How can a small helical protein grip a surface made largely of loops? This site on an N-acetylmuramoyl-L-alanine amidase from the Terrabacteria group mixes glycine-rich backbone with aromatic rings and scattered charges. A binder must cover nonpolar surface while compensating the polar groups it takes out of water.

Target sequence: MAYQDITCYDSPNYTPGRGGTQVNVIVIHWWNSPDRNPGFEGAIRTLCNPAVGTSAHCVAEAGRVAWIVNAADTAWHAGDYSVNKRSIGIECNPRMSSADLETIAQLIANIRRDYGWRIPLAKHNDFYNTACPGTYAGKLAWLDARAEDIRRGAPAKVTPKADPAPAPGKLAEDGILGVASWKKIQAHLRTPQDGTISDQVAEKQEYYPAIMEADPCPAQFGNGDDGSQAIRELQARLKQTQDGILGPTTIRAWQANLHQTQDGYLGENTAQAIQHALNTKGWMW

Starting 64-residue minibinder: MLLERYLEAIRRKLQHVRRVIELVEEGRESEIREFLGYQSPESIIKQARDMYEDLRENIDEYLE

Predicted structure:
Amino acid sequence: MAYQDITCYDSPNYTPGRGGTQVNVIVIHWWNSPDRNPGFEGAIRTLCNPAVGTSAHCVAEAGRVAWIVNAADTAWHAGDYSVNKRSIGIECNPRMSSADLETIAQLIANIRRDYGWRIPLAKHNDFYNTACPGTYAGKLAWLDARAEDIRRGAPAKVTPKADPAPAPGKLAEDGILGVASWKKIQAHLRTPQDGTISDQVAEKQEYYPAIMEADPCPAQFGNGDDGSQAIRELQARLKQTQDGILGPTTIRAWQANLHQTQDGYLGENTAQAIQHALNTKGWMW
Amino acid sequence: MLLERYLEAIRRKLQHVRRVIELVEEGRESEIREFLGYQSPESIIKQARDMYEDLRENIDEYLE
């Protein structure tokens, strides 16, 4: 087992037992769209909240799996009670990194070992009119095959890590613009290297999903009266208004200098371009 | 006992249904969408009915 198995969270959103119904499908979910990703702990908090009335058996991401409903019980996850009775529901990190996929495949392999057969995979939207599981819909065949390789004892291609460790002093180019990335950005900007962008406005967070996906998240929200010193300096370099508030106009200017699509959304591709520039001392403003 | 746990699960599900009905009757449409995510109020009510039917049809599985 190459992931942490977390069993201390319990969802009340389940029915005890399965009424004699046997499990015959594993249903793949993502716990939200990438632009609204609350993170692993946020997904658990939501799915364990009795007011929400929905759950899963597992919440899974790179390196860790939380079991929040016992496999023997009916988790309320599919939007269809007969499907809930006969299924195991897995909520996956919408980031869908190679490390996420590897851990999810290992979890599927373990479930299949426990049940003694190759339980088939399905998408949430096989059973309910929903966009879930988004990009995971294209990965079910890979997950199915990888889980069987693991069950046969084939070693994981990336274990204990999904990607090679970065060279000393280099960032992982994972498309998640987290605290480590921001400390390096701040070093280049010659502002305090605390890894955070302070006093951002909540209305702008939809424009930088690669920051919001990070755990811990670099963005700190407030009234925006002062803004962030790092963002003001970034804006100065990009010849933008220096209000210290990260938004689509600043992001488009940054994207132009990174030779990225200038859509004003700091997503995975833009974040990877920033990380690459930081690693190679490439021009990024 | 499994039946007692099941009846408590039905109670929790009915509390969720009541919340959905309250939001619908108060006309709080945006809050309904946020509260339910991918599900409709009709789906929530149907699932509660299906839980009851499951208990009724399979009561012997829960008496042990």
């Amino acid at each position: 087992m190459a992931y942490q198995d977390i069993t201390c969270y319990d969802s009340p959103n389940y029915t005890p037992g399965r009424g004699g119904t046997q499990v015959n499908v594993i249903v793949i979910h993502w716990w939200n769209s990438p632009d609204r990703n609350p993170g692993f702990e946020g997904a658990i908090r939501t799915l364990c909240n009795p007011a929400v009335g929905t759950s899963a058996h597992c919440v899974a991401e790179a390196g860790r799996v939380a079991w929040i409903v016992n496999a023997a019980d009916t988790a309320w996850h599919a939007g269809d009670y007969s499907v809930n009775k006969r299924s195991i529901g897995i909520e996956c990190n919408p980031r869908m990194s190679s490390a996420d996929l590897e851990t999810i495949a290992q979890l599927i392999a373990n479930i299949r070992r426990d049940y003694g057969w190759r339980i088939p995979l399905a998408k949430h939207n096989d059973f309910y009119n929903t966009a879930c599981p988004g990009t995971y819909a294209g990965k079910l065949a890979w997950l199915d095959a990888r889980a069987e390789d693991i069950r046969r004892g084939a070693p994981a291609k990336v274990t204990p890590k999904a990607d090679p460790a970065p060279a000393p002093g280099k960032l992982a180019e994972d498309g998640i613009l987290g605290v480590a990335s921001w400390k390096k950005i701040q070093a280049h900007l010659r502002t305090p290297q605390d890894g955070t962008i302070s006093d951002q406005v909540a209305e702008k967070q939809e424009y930088y999903p690669a920051i919001m996906e990070a755990d811990p998240c670099p963005a700190q929200f407030g009234n925006g009266d002062d803004g962030s010193q790092a963002i003001r300096e970034l804006q100065a370099r990009l010849k933008q208004t220096q209000d210290g508030i990260l938004g689509p106009t600043t992001i488009r200017a940054w994207q132009a200098n990174l030779h990225q699509t200038q859509d004003g959304y700091l997503g995975e591709n833009t974040a990877q371009a920033i990380q690459h520039a930081l690693n190679t001392k490439g021009w990024m403003w | 006992m499994l039946l007692e746990r099941y009846l408590e699960a039905i109670r929790r599900k009915l509390q969720h249904v009541r919340r959905v009905i309250e939001l619908v009757e108060e006309g709080r449409e945006s809050e309904i969408r946020e509260f339910l995510g991918y599900q409709s109020p009709e789906s929530i009510i149907k699932q509660a009915r299906d839980m009851y039917e499951d208990l009724r049809e399979n009561i012997d599985e829960y008496l042990e």

All structures and mutation effects here are inferred by computation, not measured. Each mutant of the binder is compared with the parent, the best design so far, and its mutations carry forward only if it improves on that parent.

## K13F

Does the K13F mutant bind the target less or more avidly than the parent?

Prediction: More avidly, and it becomes the parent. On binder helix 1, both lysine and phenylalanine rest against the target's Trp76, and binder Gln47 now also meets target Tyr81. A phenyl ring plausibly complements the flat indole better than a flexible, charged chain does.

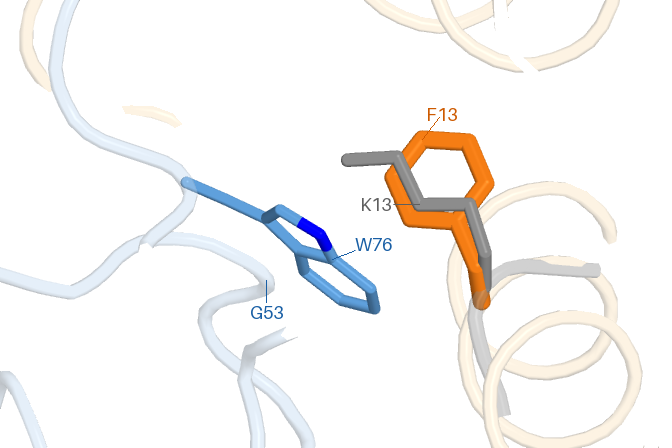
K13F is overlaid near target Gly53 and Trp76, with the old side chain gray, the new one orange and target residues blue. In every panel, a dashed line is a polar contact in that particular model; the text counts only contacts that most of the models share.

## A9S and F13I

Does combining A9S and F13I enhance binding?

Prediction: No, it greatly reduces binding. In helix 1, Ala9 only grazes the target, whereas serine hydrogen-bonds to the backbone of target Tyr14 and touches Trp76. Isoleucine keeps position 13 against that tryptophan, but binder Arg12 loses its own bond to target Tyr14. Either rearranged hydrogen bonds or the missing ring could be responsible.

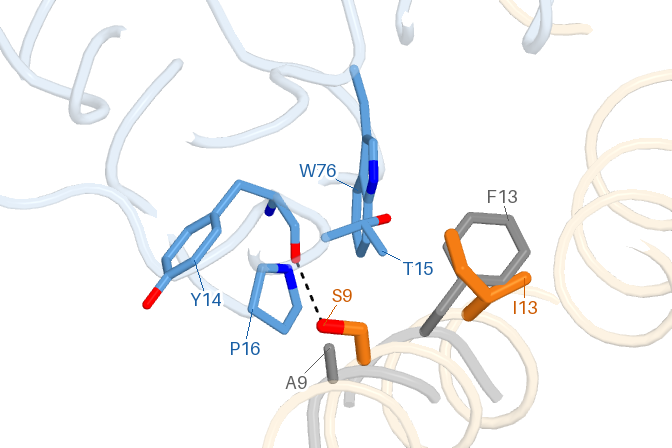
A9S and F13I are overlaid beside target Tyr14, Thr15, Pro16 and Trp76.

## E61M

What is the net effect on binding when the parent acquires E61M?

Prediction: A net loss. Glu61, on binder helix 3, lies across target Gly19 and Gly20, while methionine reaches only Gly19. Covering less of this loop may explain the decline.

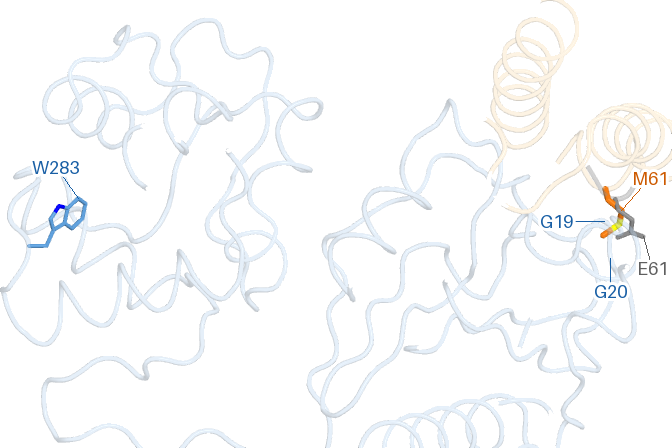
E61M appears with target Gly19, Gly20 and Trp283.

## L2Q and Y62N

With L2Q and Y62N, does the binder hold the target less or more avidly?

Prediction: Far less avidly. In the parent, Leu2 of helix 1 leans on target Pro16, and Tyr62 of helix 3 covers target Gly19 and hydrogen-bonds to its backbone. Neither replacement keeps a stable contact, and binder Glu61 also leaves the loop. The amides probably offer too little nonpolar surface, though their effects cannot be separated.

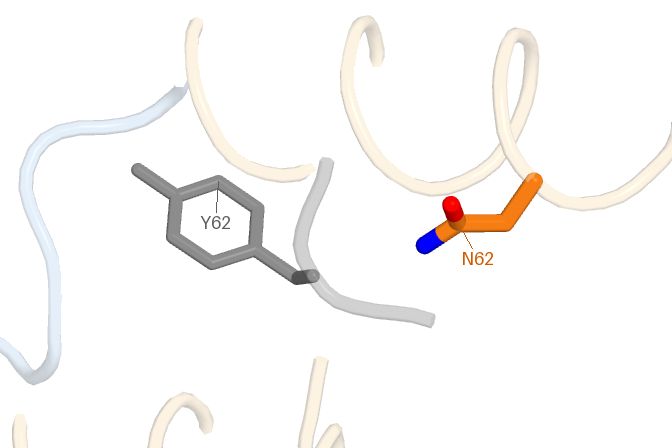
Y62N is shown in overlay, with no target residue near enough to draw.

## R12L and Q47M

Do R12L and Q47M together strengthen binding?

Prediction: No, they weaken it sharply. Arg12, in binder helix 1, hydrogen-bonds to the backbone of target Pro12 and Tyr14. Leucine touches target Pro12 and Pro50, but its side chain cannot make those bonds. In binder helix 3, Met47 adds target Trp76 to the existing Tyr81 contact, while binder Tyr38 loses its hold on target His77 and His124. The added hydrophobic contact apparently cannot repay these losses.

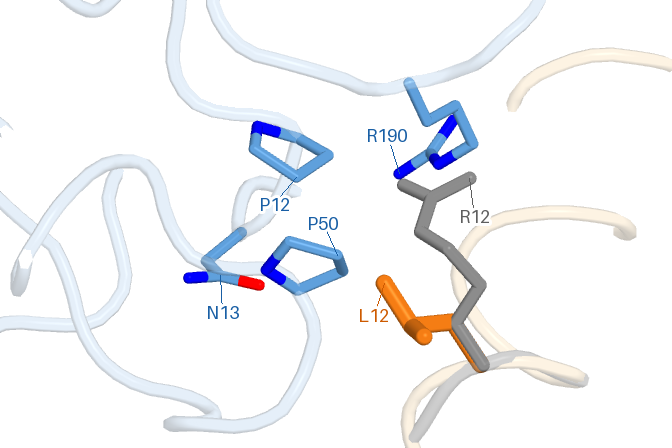
R12L is overlaid near target Pro12, Asn13, Pro50 and Arg190.

## L2I and D54I

What is the net effect of L2I with D54I?

Prediction: A large loss in binding. The parent's Leu2 meets target Pro16, while its Asp54, in helix 3, rests on target Tyr81 and forms a salt bridge with Lys85. Isoleucine cannot pair with that charge, but the mutant cannot be placed reliably on the target, so the cause remains uncertain.

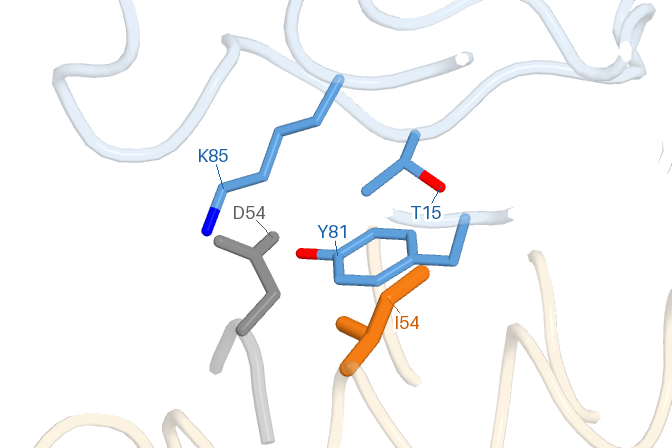
D54I is shown with target Thr15, Tyr81 and Lys85.

## Y38V

Is the Y38V mutant a less or more avid binder than the parent?

Prediction: Less avid. From a binder loop, Tyr38 hydrogen-bonds to target Thr54 and the His77 backbone while nestling against Ala78, His124 and Tyr128. Valine retains the His124 contact and bonds to Tyr128 through its own backbone. Short and without a hydroxyl, it seems unable to fill the same role.

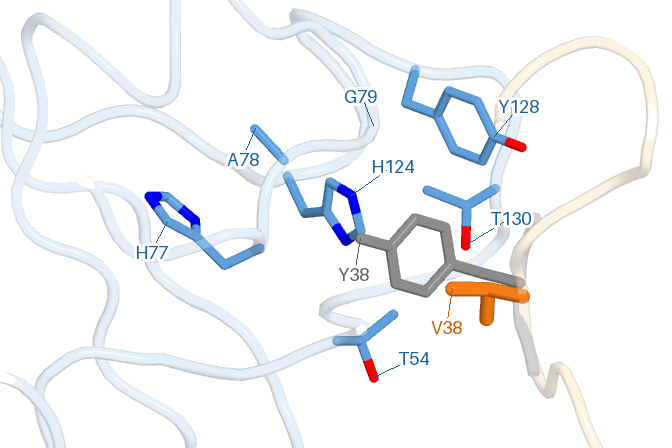
Y38V sits among target Thr54, His77, Ala78, His124 and Tyr128.

## Q47Y

Does Q47Y enhance binding to the target?

Prediction: No, it reduces binding severely. Binder Gln47 touches target Tyr81, whereas tyrosine spreads over Trp76, Gly79 and Asp80 and hydrogen-bonds to Asn84 and the Gly79 backbone. Yet binder Tyr38 loses target His77 and His124, as in the mutant containing Q47M. New contacts here may come at the expense of more valuable ones nearby.

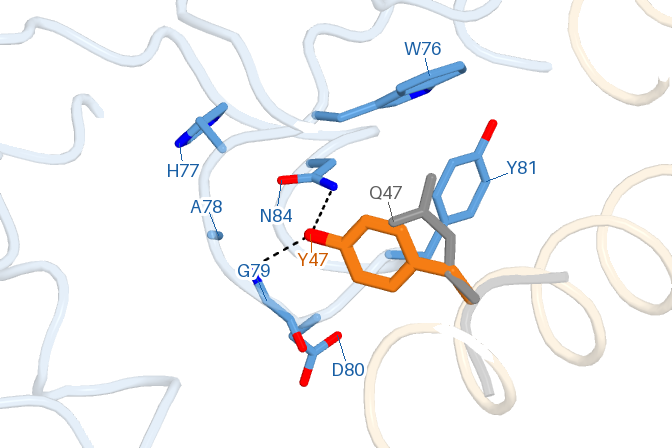
Q47Y is drawn with target Trp76, Gly79, Asp80, Tyr81 and Asn84.

## D54S

What happens to binding overall when the parent takes on D54S?

Prediction: Essentially no net effect, so the binder keeps Asp54. Serine replaces the salt bridge to target Lys85 with a hydrogen bond and gives up contact with Tyr81. New hydrogen bonds from binder Tyr6 to target Tyr81 and from binder Tyr62 to the target's Pro16 backbone may compensate. The negative charge itself appears dispensable.

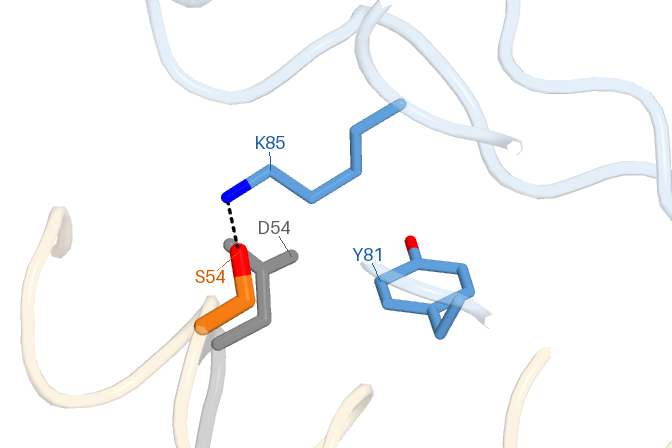
D54S appears beside target Tyr81 and Lys85.

## R5E

Does the R5E mutant bind less or more avidly than its parent?

Prediction: Less avidly. Both side chains reach target Pro16 from helix 1, so the contacts do not explain the result. Binder Arg5 pairs with target Asp73 in the starting design, though not in this parent, which suggests that a negative charge could be unwelcome here.

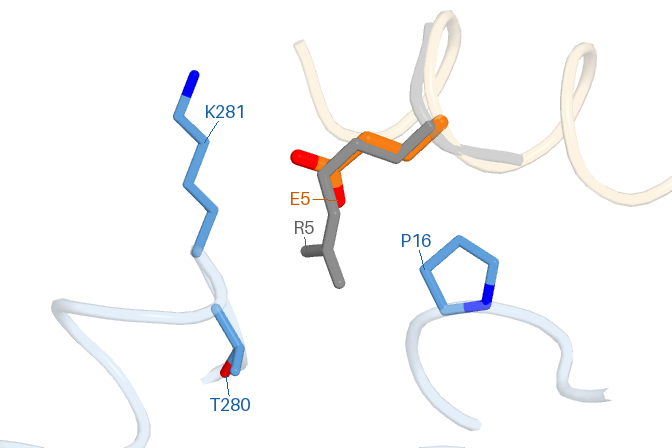
R5E is overlaid near target Pro16, Thr280 and Lys281.

## Y6L

Does Y6L improve binding?

Prediction: No, binding is about the same, and the parent stays. Tyr6, in binder helix 1, rests on target Thr15, while leucine merely brushes Thr15 and Pro16. Binder Arg12 loses its bonds to the target backbone, but binder Gln47 and Tyr62 pick up target Asp80 and Arg18, respectively, perhaps balancing the losses.

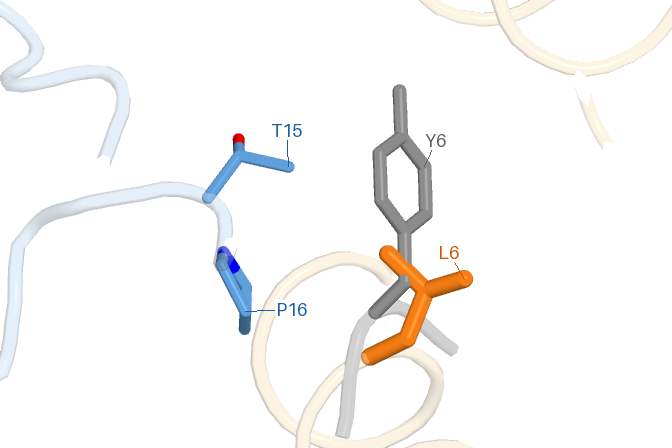
Y6L is overlaid beside target Thr15 and Pro16.

## D50Y

What is the net effect on binding of D50Y?

Prediction: A large net loss. Asp50, on binder helix 3, sits against target Tyr81. A bulky ring might crowd that spot, but the modelled complex is too uncertain to reveal the mutant's contacts.

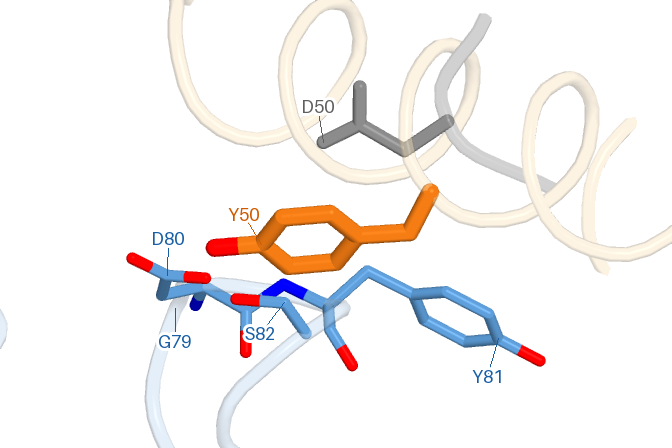
D50Y is laid onto the parent's pose near target Gly79, Asp80, Tyr81 and Ser82.

## F35M

Will the F35M mutant bind less or more avidly than the parent?

Prediction: More avidly, and F35M is carried forward. Phe35, on binder helix 2, presses on target Ala51, whereas methionine only skims Ala51 and Val52. Meanwhile, binder Tyr38 gains contact with target Thr130. A flexible side chain may let the neighbouring binder loop settle more comfortably.

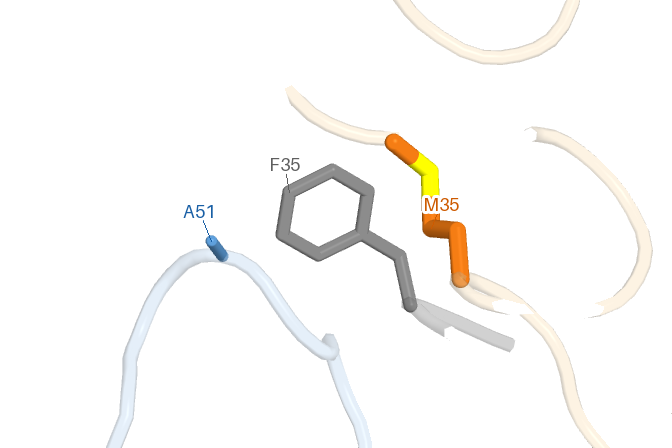
F35M is shown next to target Ala51.

## Q39N

Does Q39N strengthen binding?

Prediction: No, binding is essentially unaltered, and the binder keeps Gln39. At this loop position, either amide makes only glancing contact with target Thr54, Gly79 and Tyr128, so shortening the side chain probably sacrifices little.

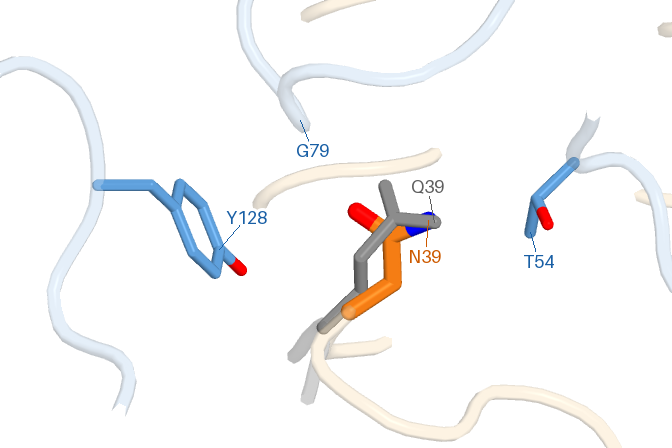
Q39N appears with target Thr54, Gly79 and Tyr128.

## Y6F and E61Y

What is the net effect of introducing Y6F and E61Y together?

Prediction: A net gain in binding, and both mutations are kept. Binder Phe6 retains target Thr15 and adds Pro16, while binder Tyr61 covers target Gly19 and Gly20, as glutamate does. Binder Gln39 also settles against target Tyr128. Flat rings often suit proline and exposed glycine backbone, but neither mutation can be credited alone.

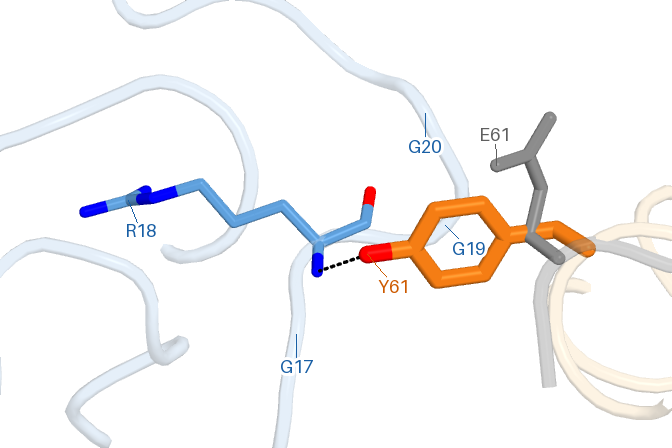
E61Y is drawn with target Gly17, Arg18, Gly19 and Gly20.

## M35F

Does the M35F mutant bind the target less or more avidly?

Prediction: Less avidly, so the binder keeps Met35. Phenylalanine turns a light touch on target Ala51 back into full contact, and binder Gln47 regains target Tyr81. These gains do not explain the decline, but methionine is now favored in two backgrounds.

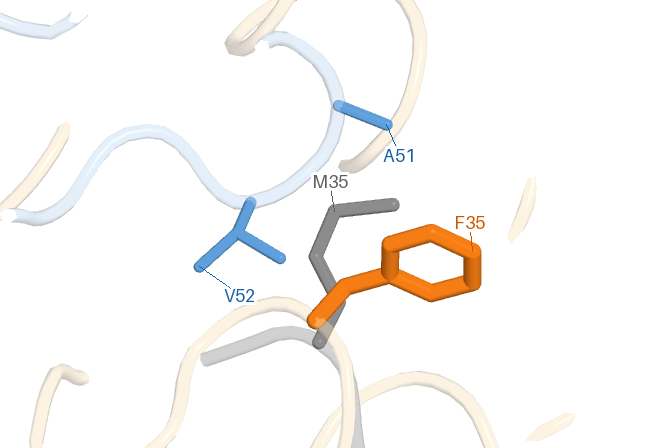
M35F appears beside target Ala51 and Val52.

## What this target wants

The best design carries Y6F, K13F, F35M and E61Y. It is predicted to bind far better than the starting design, and its interface is modelled with confidence.

Final sequence: MLLERFLEAIRRFLQHVRRVIELVEEGRESEIREMLGYQSPESIIKQARDMYEDLRENIDYYLE

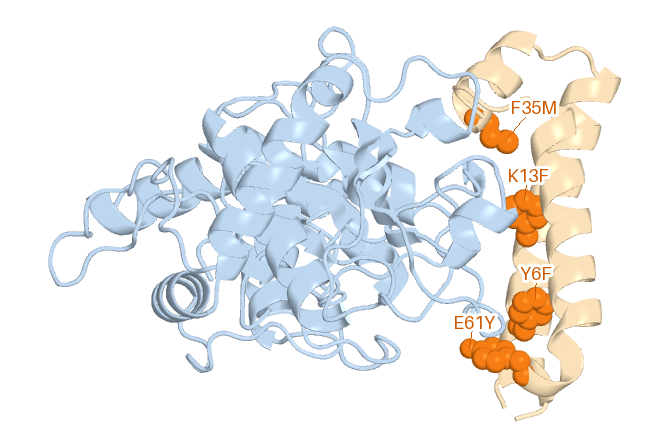
The whole final complex shows the target in pale blue and the binder in pale orange, with mutated side chains as orange spheres.

The predictions favor aromatic side chains spread across the site. Binder Phe13 meets target Trp76, and binder Tyr38 combines a hydrogen bond to the target's His77 backbone with packing against His124, Tyr128 and Thr130. Binder Phe6 covers target Thr15 and Pro16, and binder Tyr61 and Tyr62 lie along the target's Gly19 loop, although support for these rings comes from paired mutations.

Polar positions complete the modelled interface. Binder Arg12 bonds to exposed target backbone, position 5 prefers arginine to glutamate, and position 54 accepts aspartate or serine as a partner for target Lys85.

The predictions argue against tyrosine at binder positions 47 and 50, valine at 38 and methionine at 61, and they prefer methionine to phenylalanine at 35. More contact at one position is not always better, so judge each mutation by what the rest of the interface keeps.